# Mutating a minibinder against an HxlR family regulator

The target was an HxlR family transcriptional regulator from the Terrabacteria group.

Target sequence: MSKIIGSTPALALLPPEAFQQGCPTRAILEEVTNRWSPLILAALLGEPLRFSALNTKVQGISQKMLSQNLKVLVRSGLVERSVASTIPPQVTYTLTASGTELATMMCGLIHWMGGRTEQFRAAHERYDADSNQFDLGSGHSAQEGAMA

Starting binder sequence: SMKVNKEFIKFLKKLAKRREKILKEILRKKAKASPSDREFYDKLYAATKTVYDYAKSLLKENA

Co-folded model of the target and the binder:
Amino acid sequence: MSKIIGSTPALALLPPEAFQQGCPTRAILEEVTNRWSPLILAALLGEPLRFSALNTKVQGISQKMLSQNLKVLVRSGLVERSVASTIPPQVTYTLTASGTELATMMCGLIHWMGGRTEQFRAAHERYDADSNQFDLGSGHSAQEGAMA
Amino acid sequence: SMKVNKEFIKFLKKLAKRREKILKEILRKKAKASPSDREFYDKLYAATKTVYDYAKSLLKENA
């Protein structure tokens, strides 16, 4: 599979066990689709970053959560940790080759979402209006008054 | 054709240009660094080039 966006149906591309718990592919999926990993990977696609710069760029992540996620991403071979012998020592995080491919896909996903924020907002408003209208319409006397 | 998103191509071009700038910065820092930090900058250069090369390969595939 050399293309980022394939023309093949998604189910035909999946390993047969992708929907089973304990599948190795599913374990990787869970590691990289949590709340923080896509943002960490996208940030590192832009440039190599130190811990503090990552913490600043991924707003809302705690230092504990950033440390935990970076350990997982390093263990998974998606991120590499490098240490300079400067004074004080400086640690820089970078993407591996696999991490680069994945981070590129994650940026594509985030870009897709970013181009559709108004669409999602409008859909939420329609749903909320229908739910309120449905709730108002469920009572007999309220139905007659609320049809206004 | 419709799946070749012009905005994604622009993103790839910007990514490649940004990485090219960073590669030059790494070489400047390496030239001024102590010998003990040479391996660190070499690793950083290789990692930065990996992203650059990937962006360039995707641009070729969509040219």

All structures and outcomes described here were predicted by computation, and none was measured in an experiment.

## The target's L44–P48 stretch and the helix around T104

The first mutant combined F11N, R18K and Y54F. Binder F11 had rested against target L45 and C107, R18 had hydrogen-bonded to the target's G46 backbone and paired with E47, and Y54 had covered target T100, E101 and T104. The combination was predicted to diminish binding. No reliable pose emerged, perhaps because a small, polar asparagine could not replace phenylalanine's nonpolar surface.

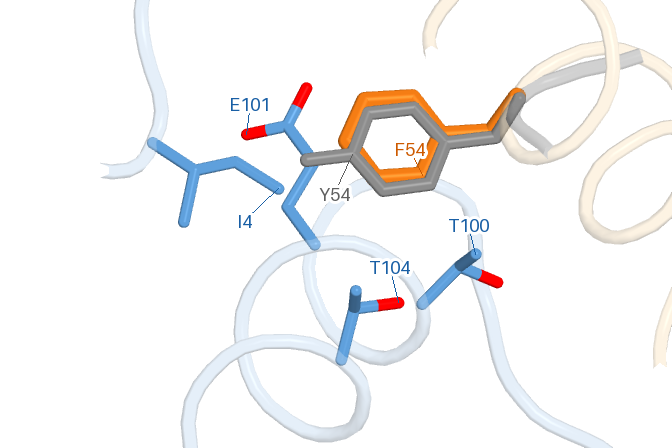
Y54F overlaid on the earlier pose near target T100, E101 and T104, with the old side chain gray, the new one orange and target residues blue. The close-ups each come from a single predicted structure, whose polar contacts are dashed; only those that persist from model to model count as bonds in the text.

The starting sequence, still the working design, next received E7N, R19K and L44F. Binder E7 had touched target H111, R19 had hydrogen-bonded to the backbone of target L44 and L45, and the binder's own L44 had met target P48. These mutations were predicted to be deleterious. The placement was uncertain, but lysine may have been poorly shaped to reach the backbone carbonyls.

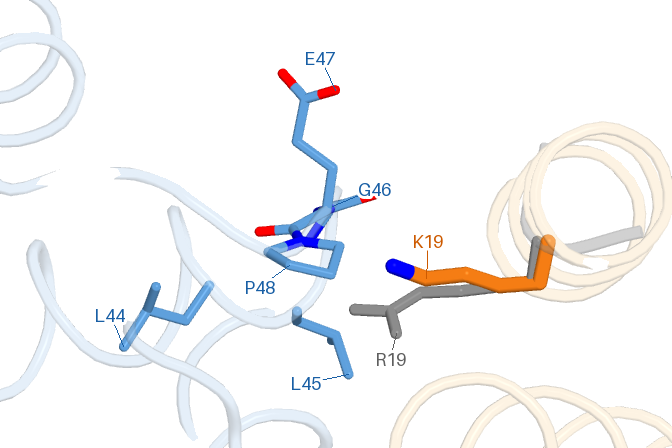
R19K overlaid on the earlier pose beside target L44 to P48.

R19I, Y54K and E61T changed that same backbone-binding arginine, the tyrosine over target T100, E101 and T104, and a glutamate that grazed target S2. Together they were predicted to diminish binding. The new contacts could not be trusted, though chemistry suggested two costs: isoleucine's side chain cannot donate hydrogen bonds, and lysine lacks a broad ring.

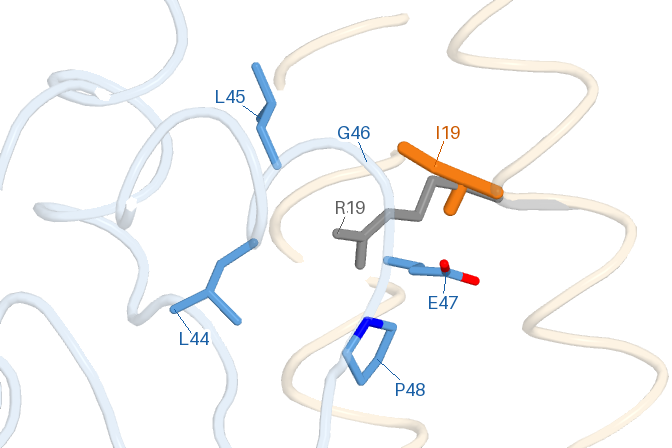
R19I overlaid on the earlier pose beside target L44 to P48.

## The target's strands and neighbouring surfaces

F40V, T48V and V51L all lay in binder helix 2. F40 had spread across target S82, V83, A84 and T92, T48 had brushed target P48, and V51 had sat against target T100. The set was predicted to be deleterious and yielded no dependable complex. Valine probably covered too little of the strands, while leucine may have crowded T100.

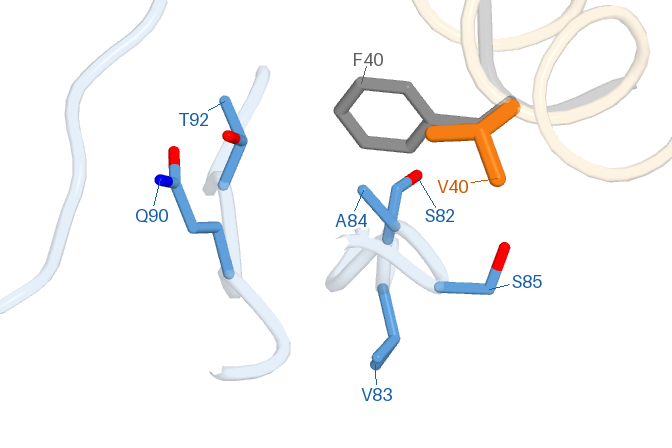
F40V overlaid on the earlier pose near target S82, V83, A84 and T92.

Another mutant carried F40Y, L44F and V51N, at binder positions facing the target's strands, P48 and T100, respectively. It was predicted to diminish binding. Without a clear pose, the cause stayed open. Tyrosine preserved the ring at 40, so the extra bulk at 44 or the polar amide at 51 seemed likelier explanations.

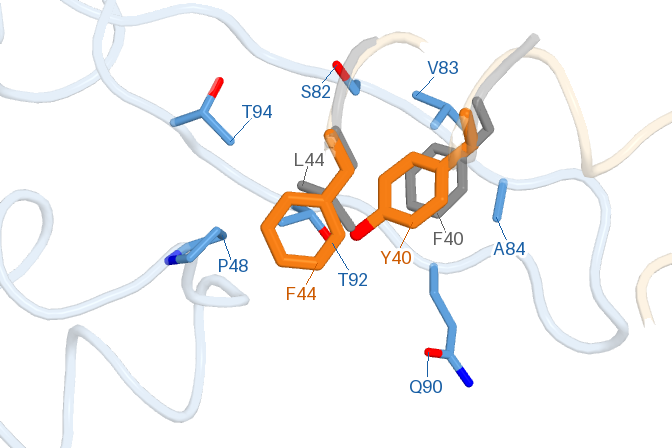
F40Y and L44F overlaid on the earlier pose near target P48, S82 to A84 and T92.

R19N, D37Q and Y54L followed. Binder R19 had bound the target's L44–L45 backbone, D37 had hydrogen-bonded to the backbone and side chain of target S85, and Y54 had lain across the T104 helix. The trio was predicted to be deleterious, and its position on the target was unresolved. Asparagine may have been too short, and glutamine too long, to preserve the hydrogen bonds.

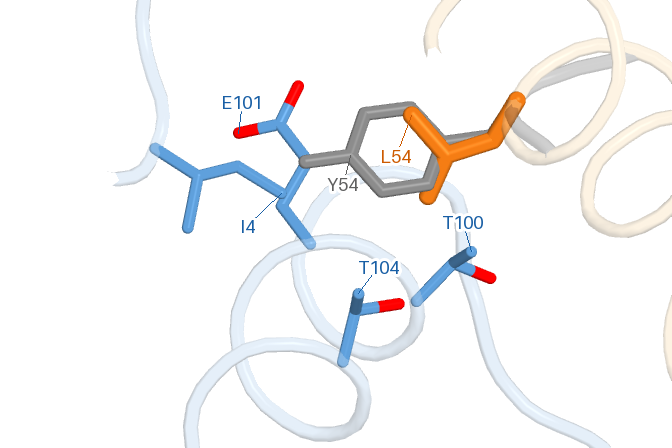
Y54L overlaid on the earlier pose near target T100, E101 and T104.

Y54K then returned alongside I22M and K43S. Besides the tyrosine's contact with the T104 helix, this altered binder I22, nestled against target E47 and P48, and K43, which skimmed target S82. The mutant was predicted to diminish binding. It had no convincing pose, possibly because flexible methionine and lysine replaced more rigid packing groups.

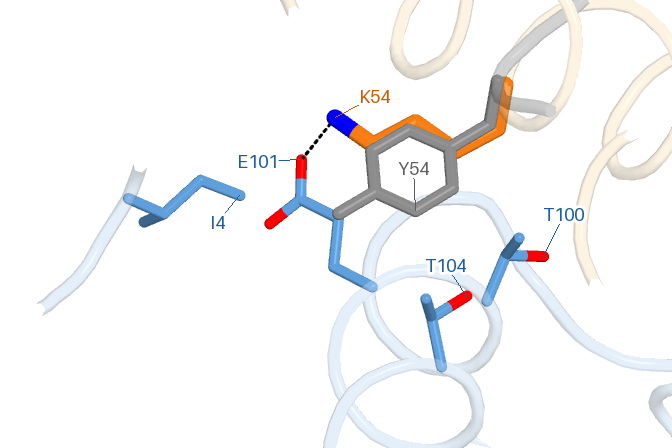
Y54K near target T100, E101 and T104.

E7D was combined with R18K and F40Y. Binder E7 had leaned on target H111, R18 had engaged target G46 and E47, and F40 had covered the strands. This mutant was predicted to boost binding and became the working design.

D7 kept its packing and gained a hydrogen bond to target H111. K18 lost the hydrogen bond to the G46 backbone but retained the E47 salt bridge, still near the like charge of target K57. Y40 preserved the ring contacts and hydrogen-bonded to target T92, while binder L44 shifted from P48 to T92. The added polar contacts plausibly helped, although no mutation was isolated. R18K and F40Y had both appeared in poorer mutants, showing how much accompanying mutations can matter.

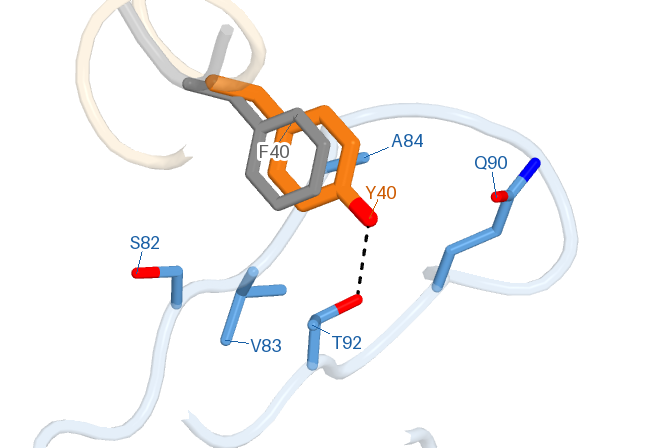
F40Y against target S82, V83, A84 and T92.

## The target's C107 and H111 and the interface edges

F11M, K43N and L58P were made on this new background. Binder F11 had contacted target L45 and C107, whereas K43 and L58 had only brushed target S82 and T104, respectively. The mutations were predicted to be strongly deleterious, leaving no credible pose. Proline probably disrupted helix 2, since it cannot donate a backbone hydrogen bond, and losing the ring at 11 may have added to the cost.

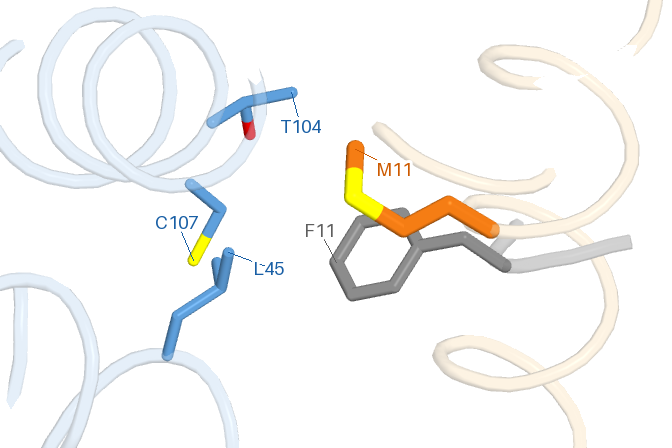
F11M near target L45, T104 and C107.

Next came D7T, D37Q and N62T. The binder's aspartates had hydrogen-bonded to target H111 and S85, respectively, while N62 had no consistent partner. This mutant was predicted to diminish binding sharply. Its contacts were uncertain, but removing short carboxylates may have loosened both ends of the interface at once.

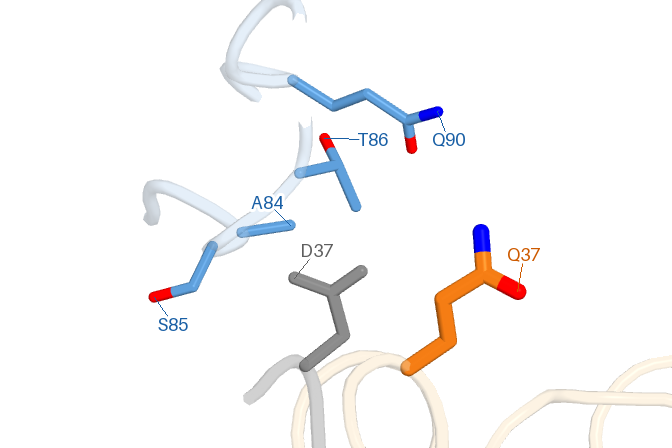
D37Q near target A84, S85, T86 and Q90.

N5D, L15I and K43R changed a binder loop residue with no lasting contact, a leucine resting on target L45, and the lysine skimming target S82. They were predicted to be beneficial, and all three entered the working design.

D5 hydrogen-bonded to target H111, and binder F8 gained contact with target G108. I15 only grazed target L45 and G46, and R43 only grazed target E80 and S82. A second carboxylate near the histidine was a plausible source of the gain, though the credit could not be divided.

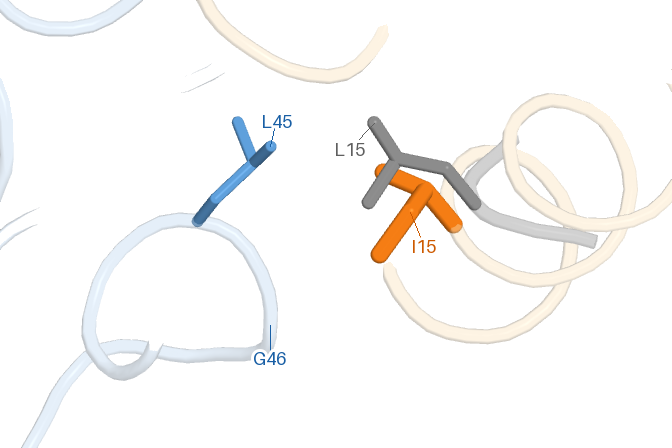
L15I beside target L45 and G46.

## Around the target's G46, E47 and P48

K3G, I22Y and V51R altered binder K3, which had no regular partner, I22 against target E47 and P48, and V51 against target T100. The set was predicted to diminish binding greatly. The binder could not be placed reliably, perhaps because tyrosine and arginine were too large for sites that had held compact, nonpolar residues.

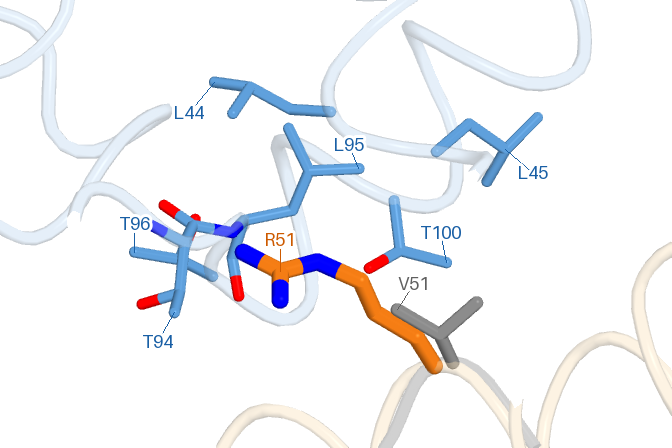
V51R overlaid on the earlier pose near target L44, L45, T94 to T96 and T100.

I22V, S36H and Y54F changed the binder's isoleucine at target P48, a serine at the edge of target S85, and the tyrosine over the T104 helix. Although two of these were conservative, the mutant was predicted to be highly deleterious. No trustworthy contacts were available to explain it. Isoleucine's extra carbon or tyrosine's hydroxyl may have mattered, or histidine may have fitted poorly.

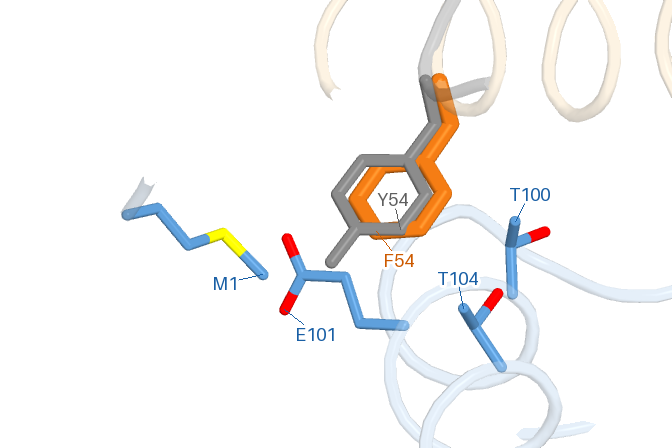
Y54F near target M1, T100, E101 and T104.

F8I, R19K and I22T all fell in binder helix 1. F8 had lain against target T104, C107 and G108, R19 had bound the target's L44–L45 backbone and touched E47, and I22 had met E47 and P48. The combination was predicted to diminish binding severely and gave no settled pose. Shrinking both 8 and 22 probably removed useful nonpolar surface.

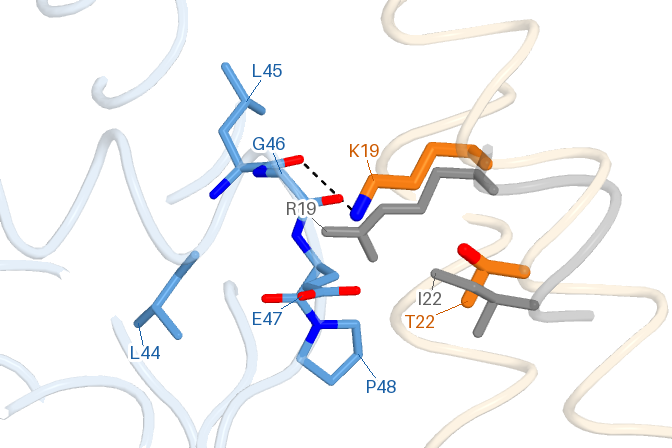
R19K and I22T beside target L44 to P48.

F11Y, K18R and R19Y affected the binder's ring against target L45 and C107, its salt bridge with target E47, and its hydrogen bonding to the target's L44–L45 backbone. These too were predicted to be strongly deleterious, with the pose in doubt. Arginine had occupied 18 originally, so suspicion fell more on a hydroxyl in a nonpolar site at 11 or a bulky ring at 19.

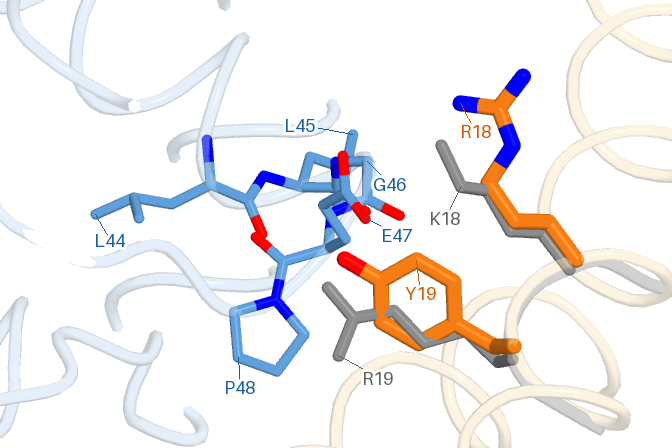
R19Y and K18R overlaid on the earlier pose beside target L44 to P48.

Binder R19, still bound to that backbone and touching E47, was also changed in the mutant R19Q, S36L and A47S. Binder S36 had brushed target S85, and A47 had rested on target T94. This combination was predicted to boost binding and was carried forward.

Q19 hydrogen-bonded to the backbone of target G46 instead, and L36 remained peripheral. S47 kept the T94 contact and added a hydrogen bond to the backbone of target L95. Binder F8 also reached target H111, and D37 reached target A84. Glutamine's length and amide may have suited a site where lysine, isoleucine, asparagine and tyrosine had accompanied losses, while serine probably supplied a hydrogen bond with little added bulk.

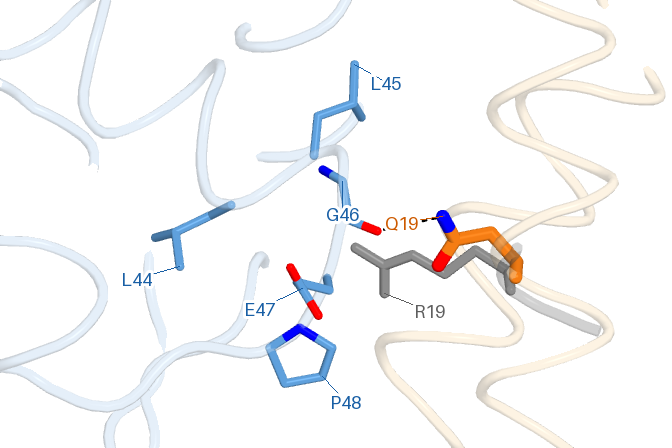
R19Q beside target L44 to P48.

## The whole interface

That mutant was the best design overall. It carried N5D, E7D, L15I, R18K, R19Q, S36L, F40Y, K43R and A47S and was predicted to bind far better than the start. In its confidently modelled interface, R43 formed a salt bridge with target E80, and D7 touched H111 without its earlier hydrogen bond.

Final binder sequence: SMKVDKDFIKFLKKIAKKQEKILKEILRKKAKASPLDREYYDRLYASTKTVYDYAKSLLKENA

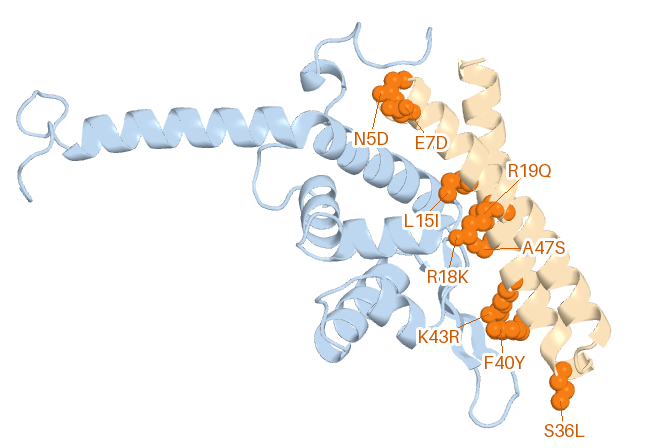
The final complex, with the target pale blue, the binder pale orange and side chains that differ from the start as orange spheres.

The predictions favored aromatic rings over the target's broad surfaces: binder F8 and F11 around target L45, T104 and C107, Y40 on the strands, and Y54 across T100 to T104. They also favored keeping the aliphatic I22 at target P48, L44 at T92 and V51 at T100.

Around this packing, the preferred polar groups were binder aspartates at 5 and 7 near target H111 and at 37 near S85, positive charges at 18 and 43 for target E47 and E80, and Q19 and S47 for the target's G46 and L95 backbone.

Because mutations always came in groups, these preferences remained inferences. The predictions argued against replacing F8, F11, I22, D37, V51 or Y54, enlarging binder L44, or putting proline into helix 2.